Mutations in a minibinder designed against an Actinomycetes monooxygenase

The target is a monooxygenase from Actinomycetes.

Target sequence: MTVTVLMDIPLRADTADVDAAFLHDLPATAGFPGNELTEVLSDESRPGTLTLLTRWASGAAYDEYVAWRRTPEGATRLPDIAAGPPSVRRFSSRLSFDET

Starting binder sequence: HLTDEETRERLKRTLEENIATAEALNRATQALGGSGPPRIRPRLPRLYRQIQREVAKFYDPGTSLAEKALIVAYIGALVQVFKNKLKELIASQ

All structures and binding changes described here are computed predictions, not measurements.

The first mutant is R39K+L70R+A77D. In the starting binder, Arg39 forms a salt bridge with target Glu36 and touches target Thr100, while Leu70 and Ala77 lie against target Asp19 and Pro27, respectively. Predicted binding is far weaker, and the starting design is retained. The mutant cannot be placed reliably on the target. Putting charges at two nonpolar contacts may be costly, but the three effects cannot be separated.

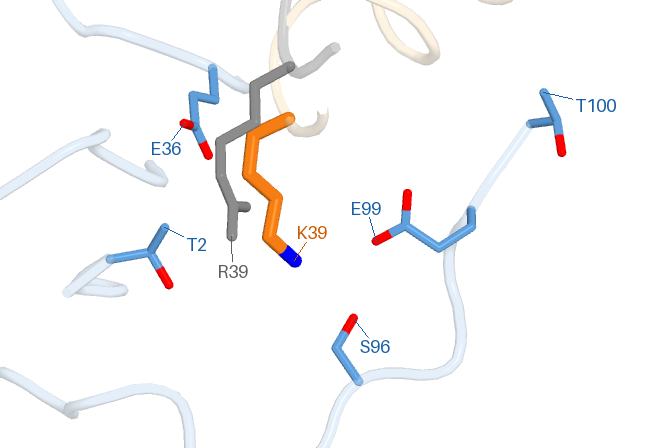
R39K near target Glu36 and Thr100, with the old side chain in gray, the new one in orange and target residues in blue. In every panel, a dashed line is a polar contact in that particular model; only those that persist from model to model count as bonds in the text.

R39M+R43N replaces two arginines on binder helix 2: Arg39, the partner of target Glu36, and Arg43, which hydrogen-bonds to the backbone of target Asn35 and Glu36. The mutant ranks lower and is set aside. Its binding mode is uncertain, plausibly because neither replacement offers a positive charge to that glutamate.

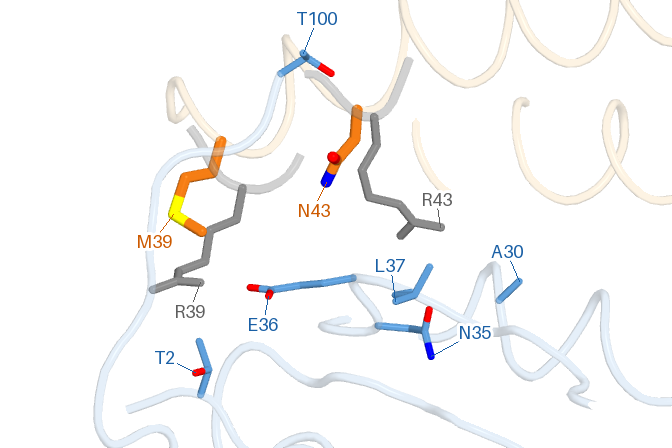
R39M+R43N with target Asn35, Glu36 and Thr100.

In R8L+Y74L, binder Arg8 has no stable target contact, whereas Tyr74 rests on target Leu23. Computed binding is essentially unchanged, and the mutations are not kept. Leu74 still meets target Leu23, suggesting that this hydrophobic contact does not require an aromatic ring.

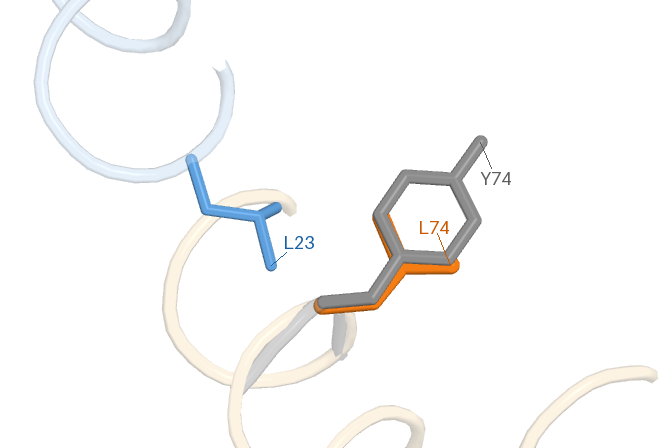
Y74L beside target Leu23.

K12E+T14I+A66E alters three binder residues that lack persistent contact with the target. It ranks about level with the starting design, which stays in place. The new side chains also remain off the interface, which probably explains the tolerance.

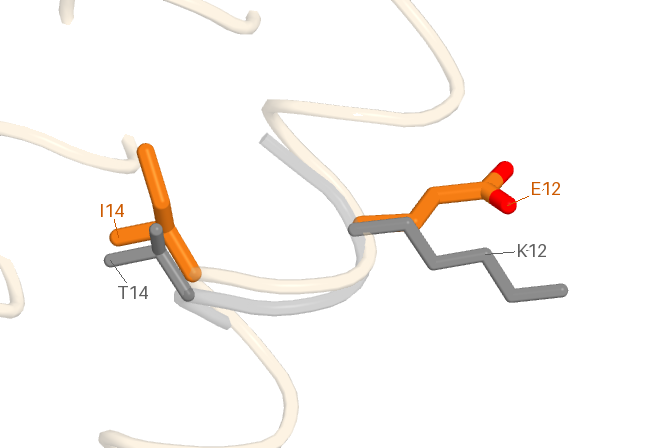
K12E+T14I, with no target residue close enough to show.

K85R changes a lysine on binder helix 3 that lies against target Gly31 and hydrogen-bonds to the backbone of target Phe32 and Asn35. The mutant is predicted to bind far worse and is discarded. No dependable arrangement of the complex emerges. Since the charge is preserved, geometry is the likely cause: lysine's compact ammonium group may fit among backbone carbonyls in a way that arginine's broad guanidinium cannot.

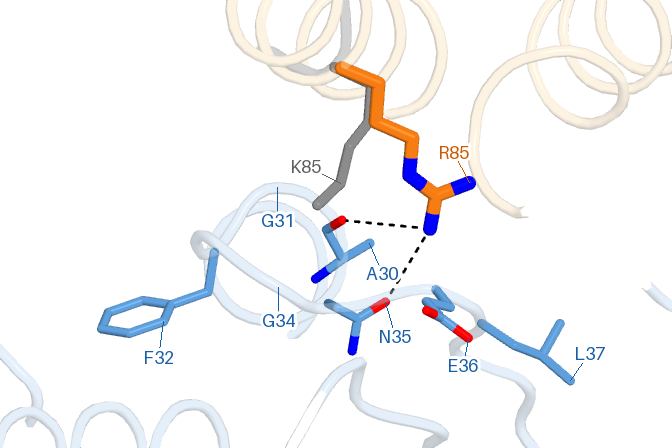
K85R with target Gly31, Phe32 and Asn35.

N84M replaces a binder asparagine that touches target Gly31. Computed binding goes up, making this the best design so far. Met84 keeps that contact, although binder Arg43 loses its bond to the target Asn35 backbone and binder Ala77 eases away from target Pro27. A flexible, nonpolar side chain may cover the exposed surface at glycine better than a polar amide does.

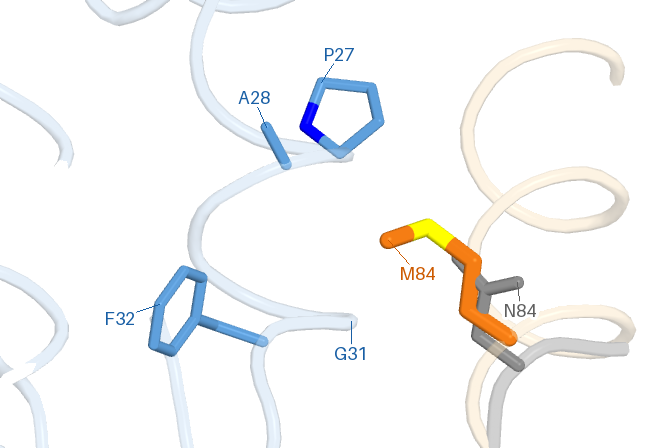
N84M with target Pro27, Ala28, Gly31 and Phe32.

T3S+M84N changes binder Thr3, which is off the interface, and returns the methionine over target Gly31 to asparagine. Predicted binding is weaker, so Met84 stays. Ser3 makes no lasting contact and Asn84 still touches the glycine, consistent with methionine providing better packing at the same spot.

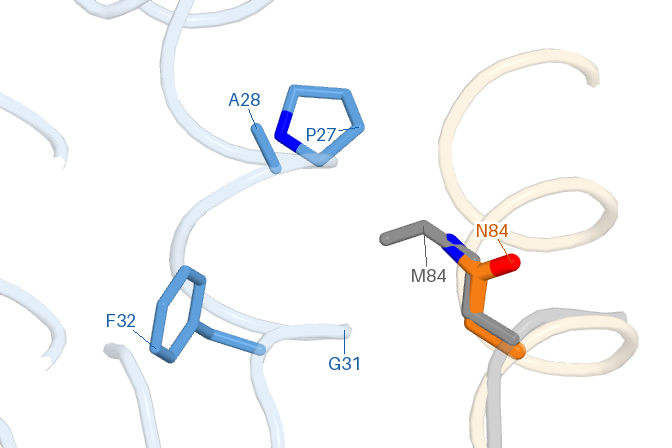
M84N near target Gly31 and Phe32.

In R46K+A73F+K85R, binder Arg46 and Ala73 only graze target Thr100 and Leu23, respectively, while Lys85 bonds to the backbone of target Phe32 and Asn35. This mutant ranks lower than the N84M design and is dropped. Phe73 reaches target Ala20 and Leu23, and binder Arg43 regains its bond to target Asn35. However, Arg85 switches to the backbone of target Ala30, and binder Glu88 loses its contacts with target Pro33 and Gly34. Losing hold of this target loop probably outweighs the gains.

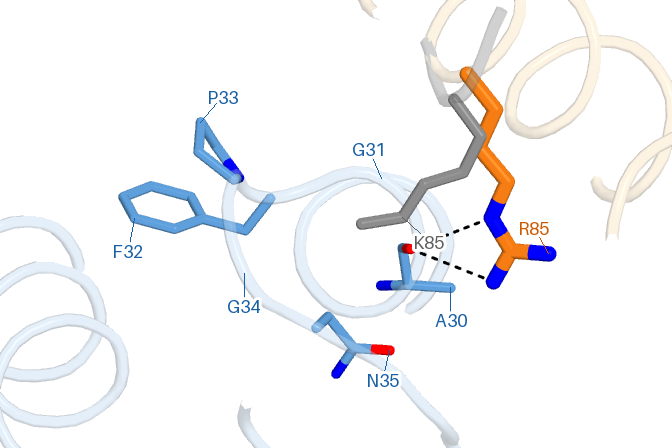
K85R alongside target Ala30 through Asn35.

R39K+M84I+K85H changes the binder's salt bridge partner for target Glu36, its methionine over target Gly31 and its lysine at the target loop. Computed binding goes down, and the mutant is not adopted. Lys39 preserves the salt bridge, Ile84 still touches the glycine, and binder Arg43 gains bonds to target Asn35. His85, like arginine, bonds to the target Ala30 backbone, and binder Glu88 again releases the loop. This pattern points to the loss of Lys85, though the other mutations may contribute.

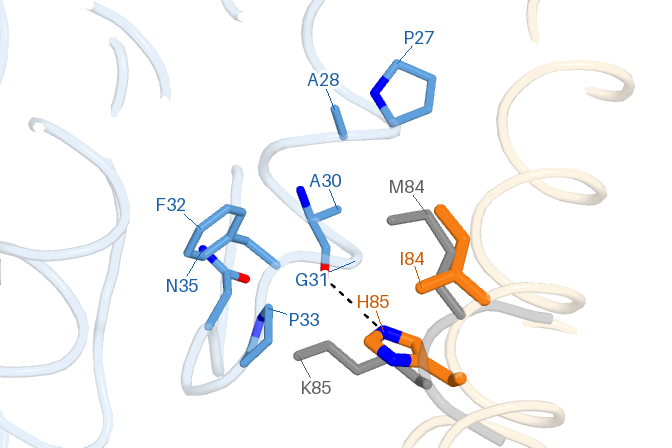
M84I+K85H with target Ala30, Gly31, Phe32 and Asn35.

R46N+Q80M+V81Y replaces binder Arg46, which brushes target Thr100, and Gln80 and Val81, which both lie on target Pro27. Val81 also meets target Ala30. The mutant ranks far lower and is rejected. Its contacts cannot be assigned with confidence, but tyrosine may be too large for the space valine occupies against the target helix.

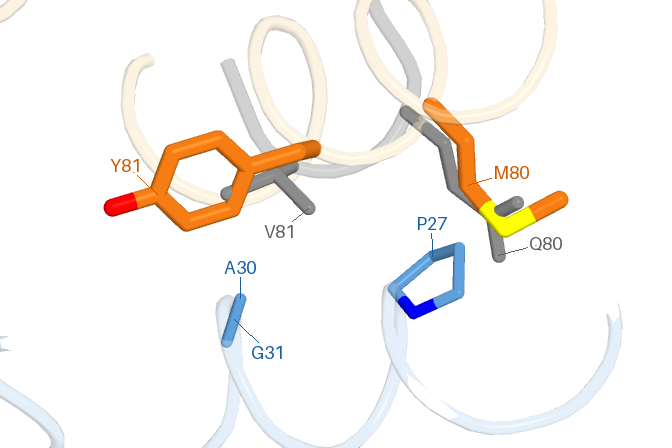
Q80M+V81Y with target Pro27, Ala30 and Gly31.

A77M lengthens a binder side chain in marginal contact with target Leu23 and Pro27. Predicted binding is much weaker, so alanine is retained. There is no reliable model of this complex. Together with the earlier mutant containing A77D, the result suggests that position 77 must be small for the helices to approach closely.

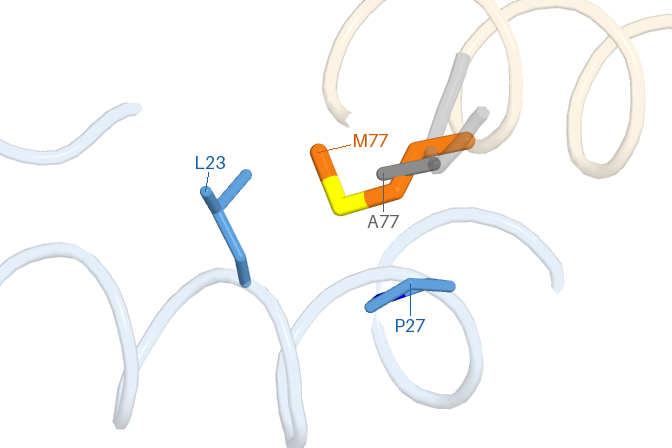
A77M near target Leu23 and Pro27.

N18L+L89A+Q93R involves three binder residues with no stable target contact. It is predicted to bind better and becomes the best design so far, with Met84 carried along. None of the new residues engages the target, although binder Arg43 recovers its bond to the target Asn35 backbone. The benefit may be indirect and cannot be assigned to one mutation.

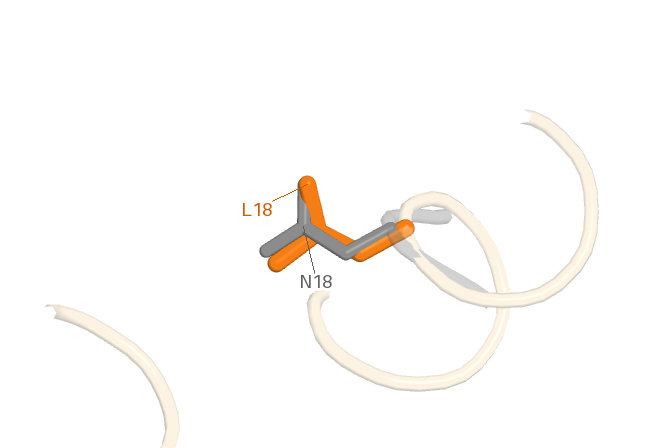
N18L, with no target residue near enough to draw.

M84F+E88L alters binder Met84, over target Gly31, and Glu88, which touches target Pro33 and hydrogen-bonds to the target Gly34 backbone. Computed binding goes down sharply, and neither mutation is kept. The binder's placement becomes uncertain. Leucine's side chain cannot form the hydrogen bond and a rigid ring may fit poorly over the glycine, so either could be responsible.

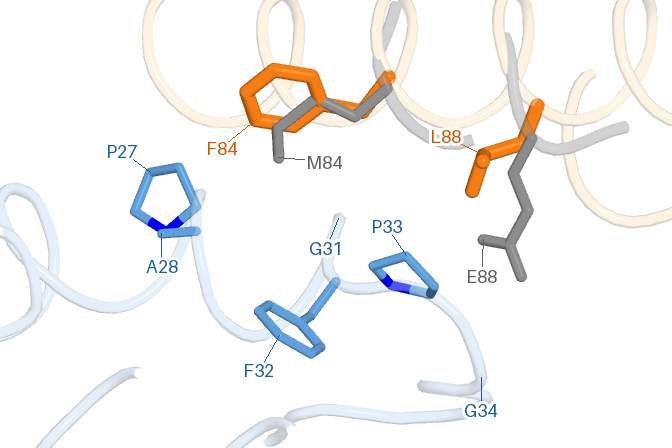
M84F+E88L with target Gly31, Pro33 and Gly34.

R10E+M84N reverses the charge of binder Arg10, which is off the interface, and replaces the methionine on target Gly31. The mutant ranks far below the best design so far and is set aside. Glu10 makes no lasting contact, Asn84 still meets the glycine, and binder Ala77 settles back onto target Pro27. The direction matches the earlier return to asparagine, but the contacts do not explain the larger drop.

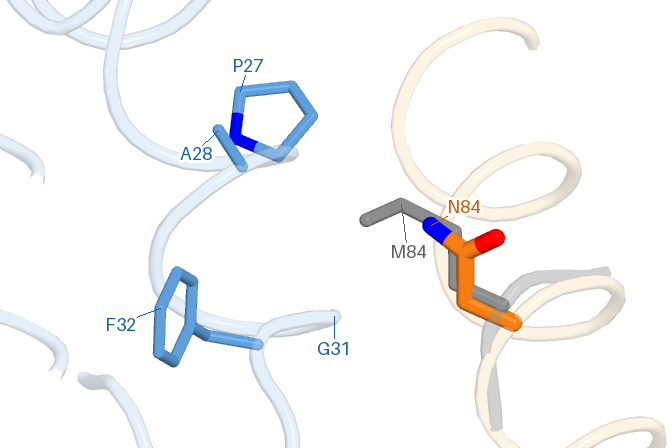
M84N with target Pro27, Ala28, Gly31 and Phe32.

P45I+K83D changes residues in binder helices 2 and 3, neither in persistent contact with the target. Predicted binding is stronger, and both mutations are carried forward. The new residues stay off the interface, but binder Arg43 adds hydrogen bonds to target Asn35 and the target Ala30 backbone. Removing a proline may regularize helix 2 and help position Arg43, though a contribution from Asp83 is also possible.

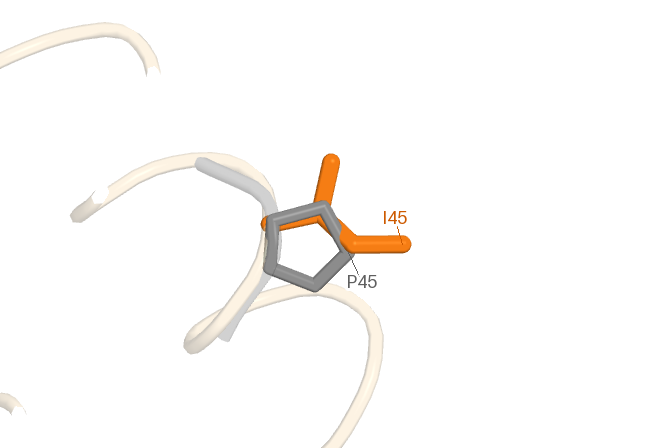
P45I, with no target residue close enough to show.

R10I+T29F+P37D replaces two residues in binder helix 1 and a loop proline, all without stable target contacts. Computed binding stays about the same, and the mutant is not adopted. The replacements likewise leave the target alone.

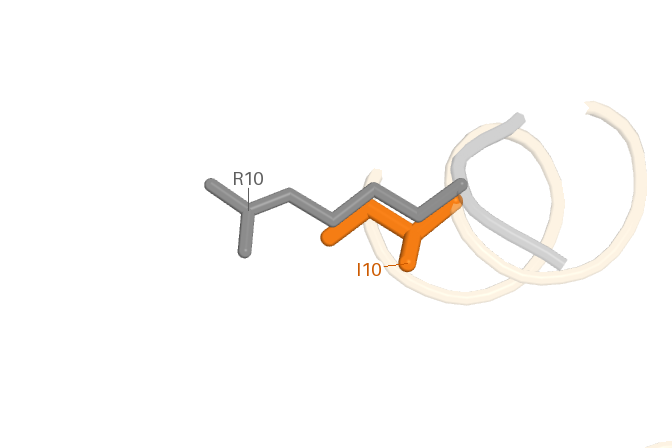
R10I, with no target residue near enough to draw.

The best design overall is N18L+P45I+K83D+N84M+L89A+Q93R. It is predicted to bind far better than the starting design, and its interface is modelled with confidence.

Final binder sequence: HLTDEETRERLKRTLEELIATAEALNRATQALGGSGPPRIRPRLIRLYRQIQREVAKFYDPGTSLAEKALIVAYIGALVQVFDMKLKEAIASR

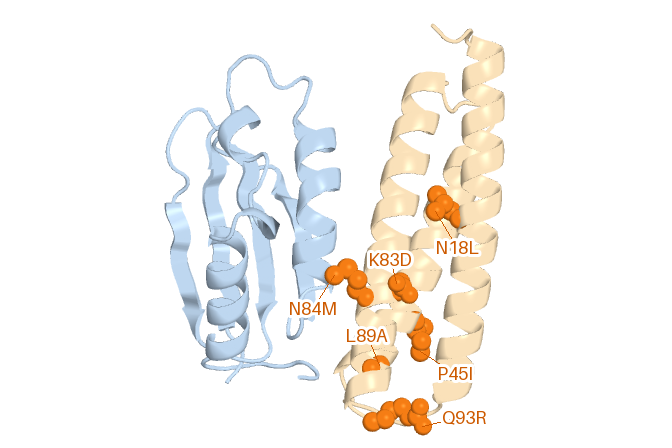
The final complex, with the target in pale blue, the binder in pale orange and side chains that differ from the start as orange spheres.

The predictions favor a binder that combines close helix packing with hydrogen bonds to the target backbone from Ala30 to Asn35. On binder helix 3, this means Lys85 for target Phe32 and Asn35, Glu88 for target Pro33 and Gly34, and flexible, nonpolar Met84 over target Gly31. Around target Pro27, the favored binder residues are a small Ala77, Gln80 and a compact Val81, while either tyrosine or leucine at binder position 74 covers target Leu23. On binder helix 2, the predictions favor a positive Arg39 opposite target Glu36 and a long hydrogen-bond donor, Arg43, for target Ala30 and Asn35.

The clearest substitutions to avoid in the binder are arginine at 85, methionine at 77 and asparagine at 84. Aromatic residues at 81 or 84, histidine at 85, leucine at 88, charges at 70 and 77, and neutral residues at 39 and 43 also appear unfavorable, but were tried only in combinations. Positions outside the interface are worth varying, since some changes there raise predicted binding, possibly by adjusting how the contacting side chains meet the target.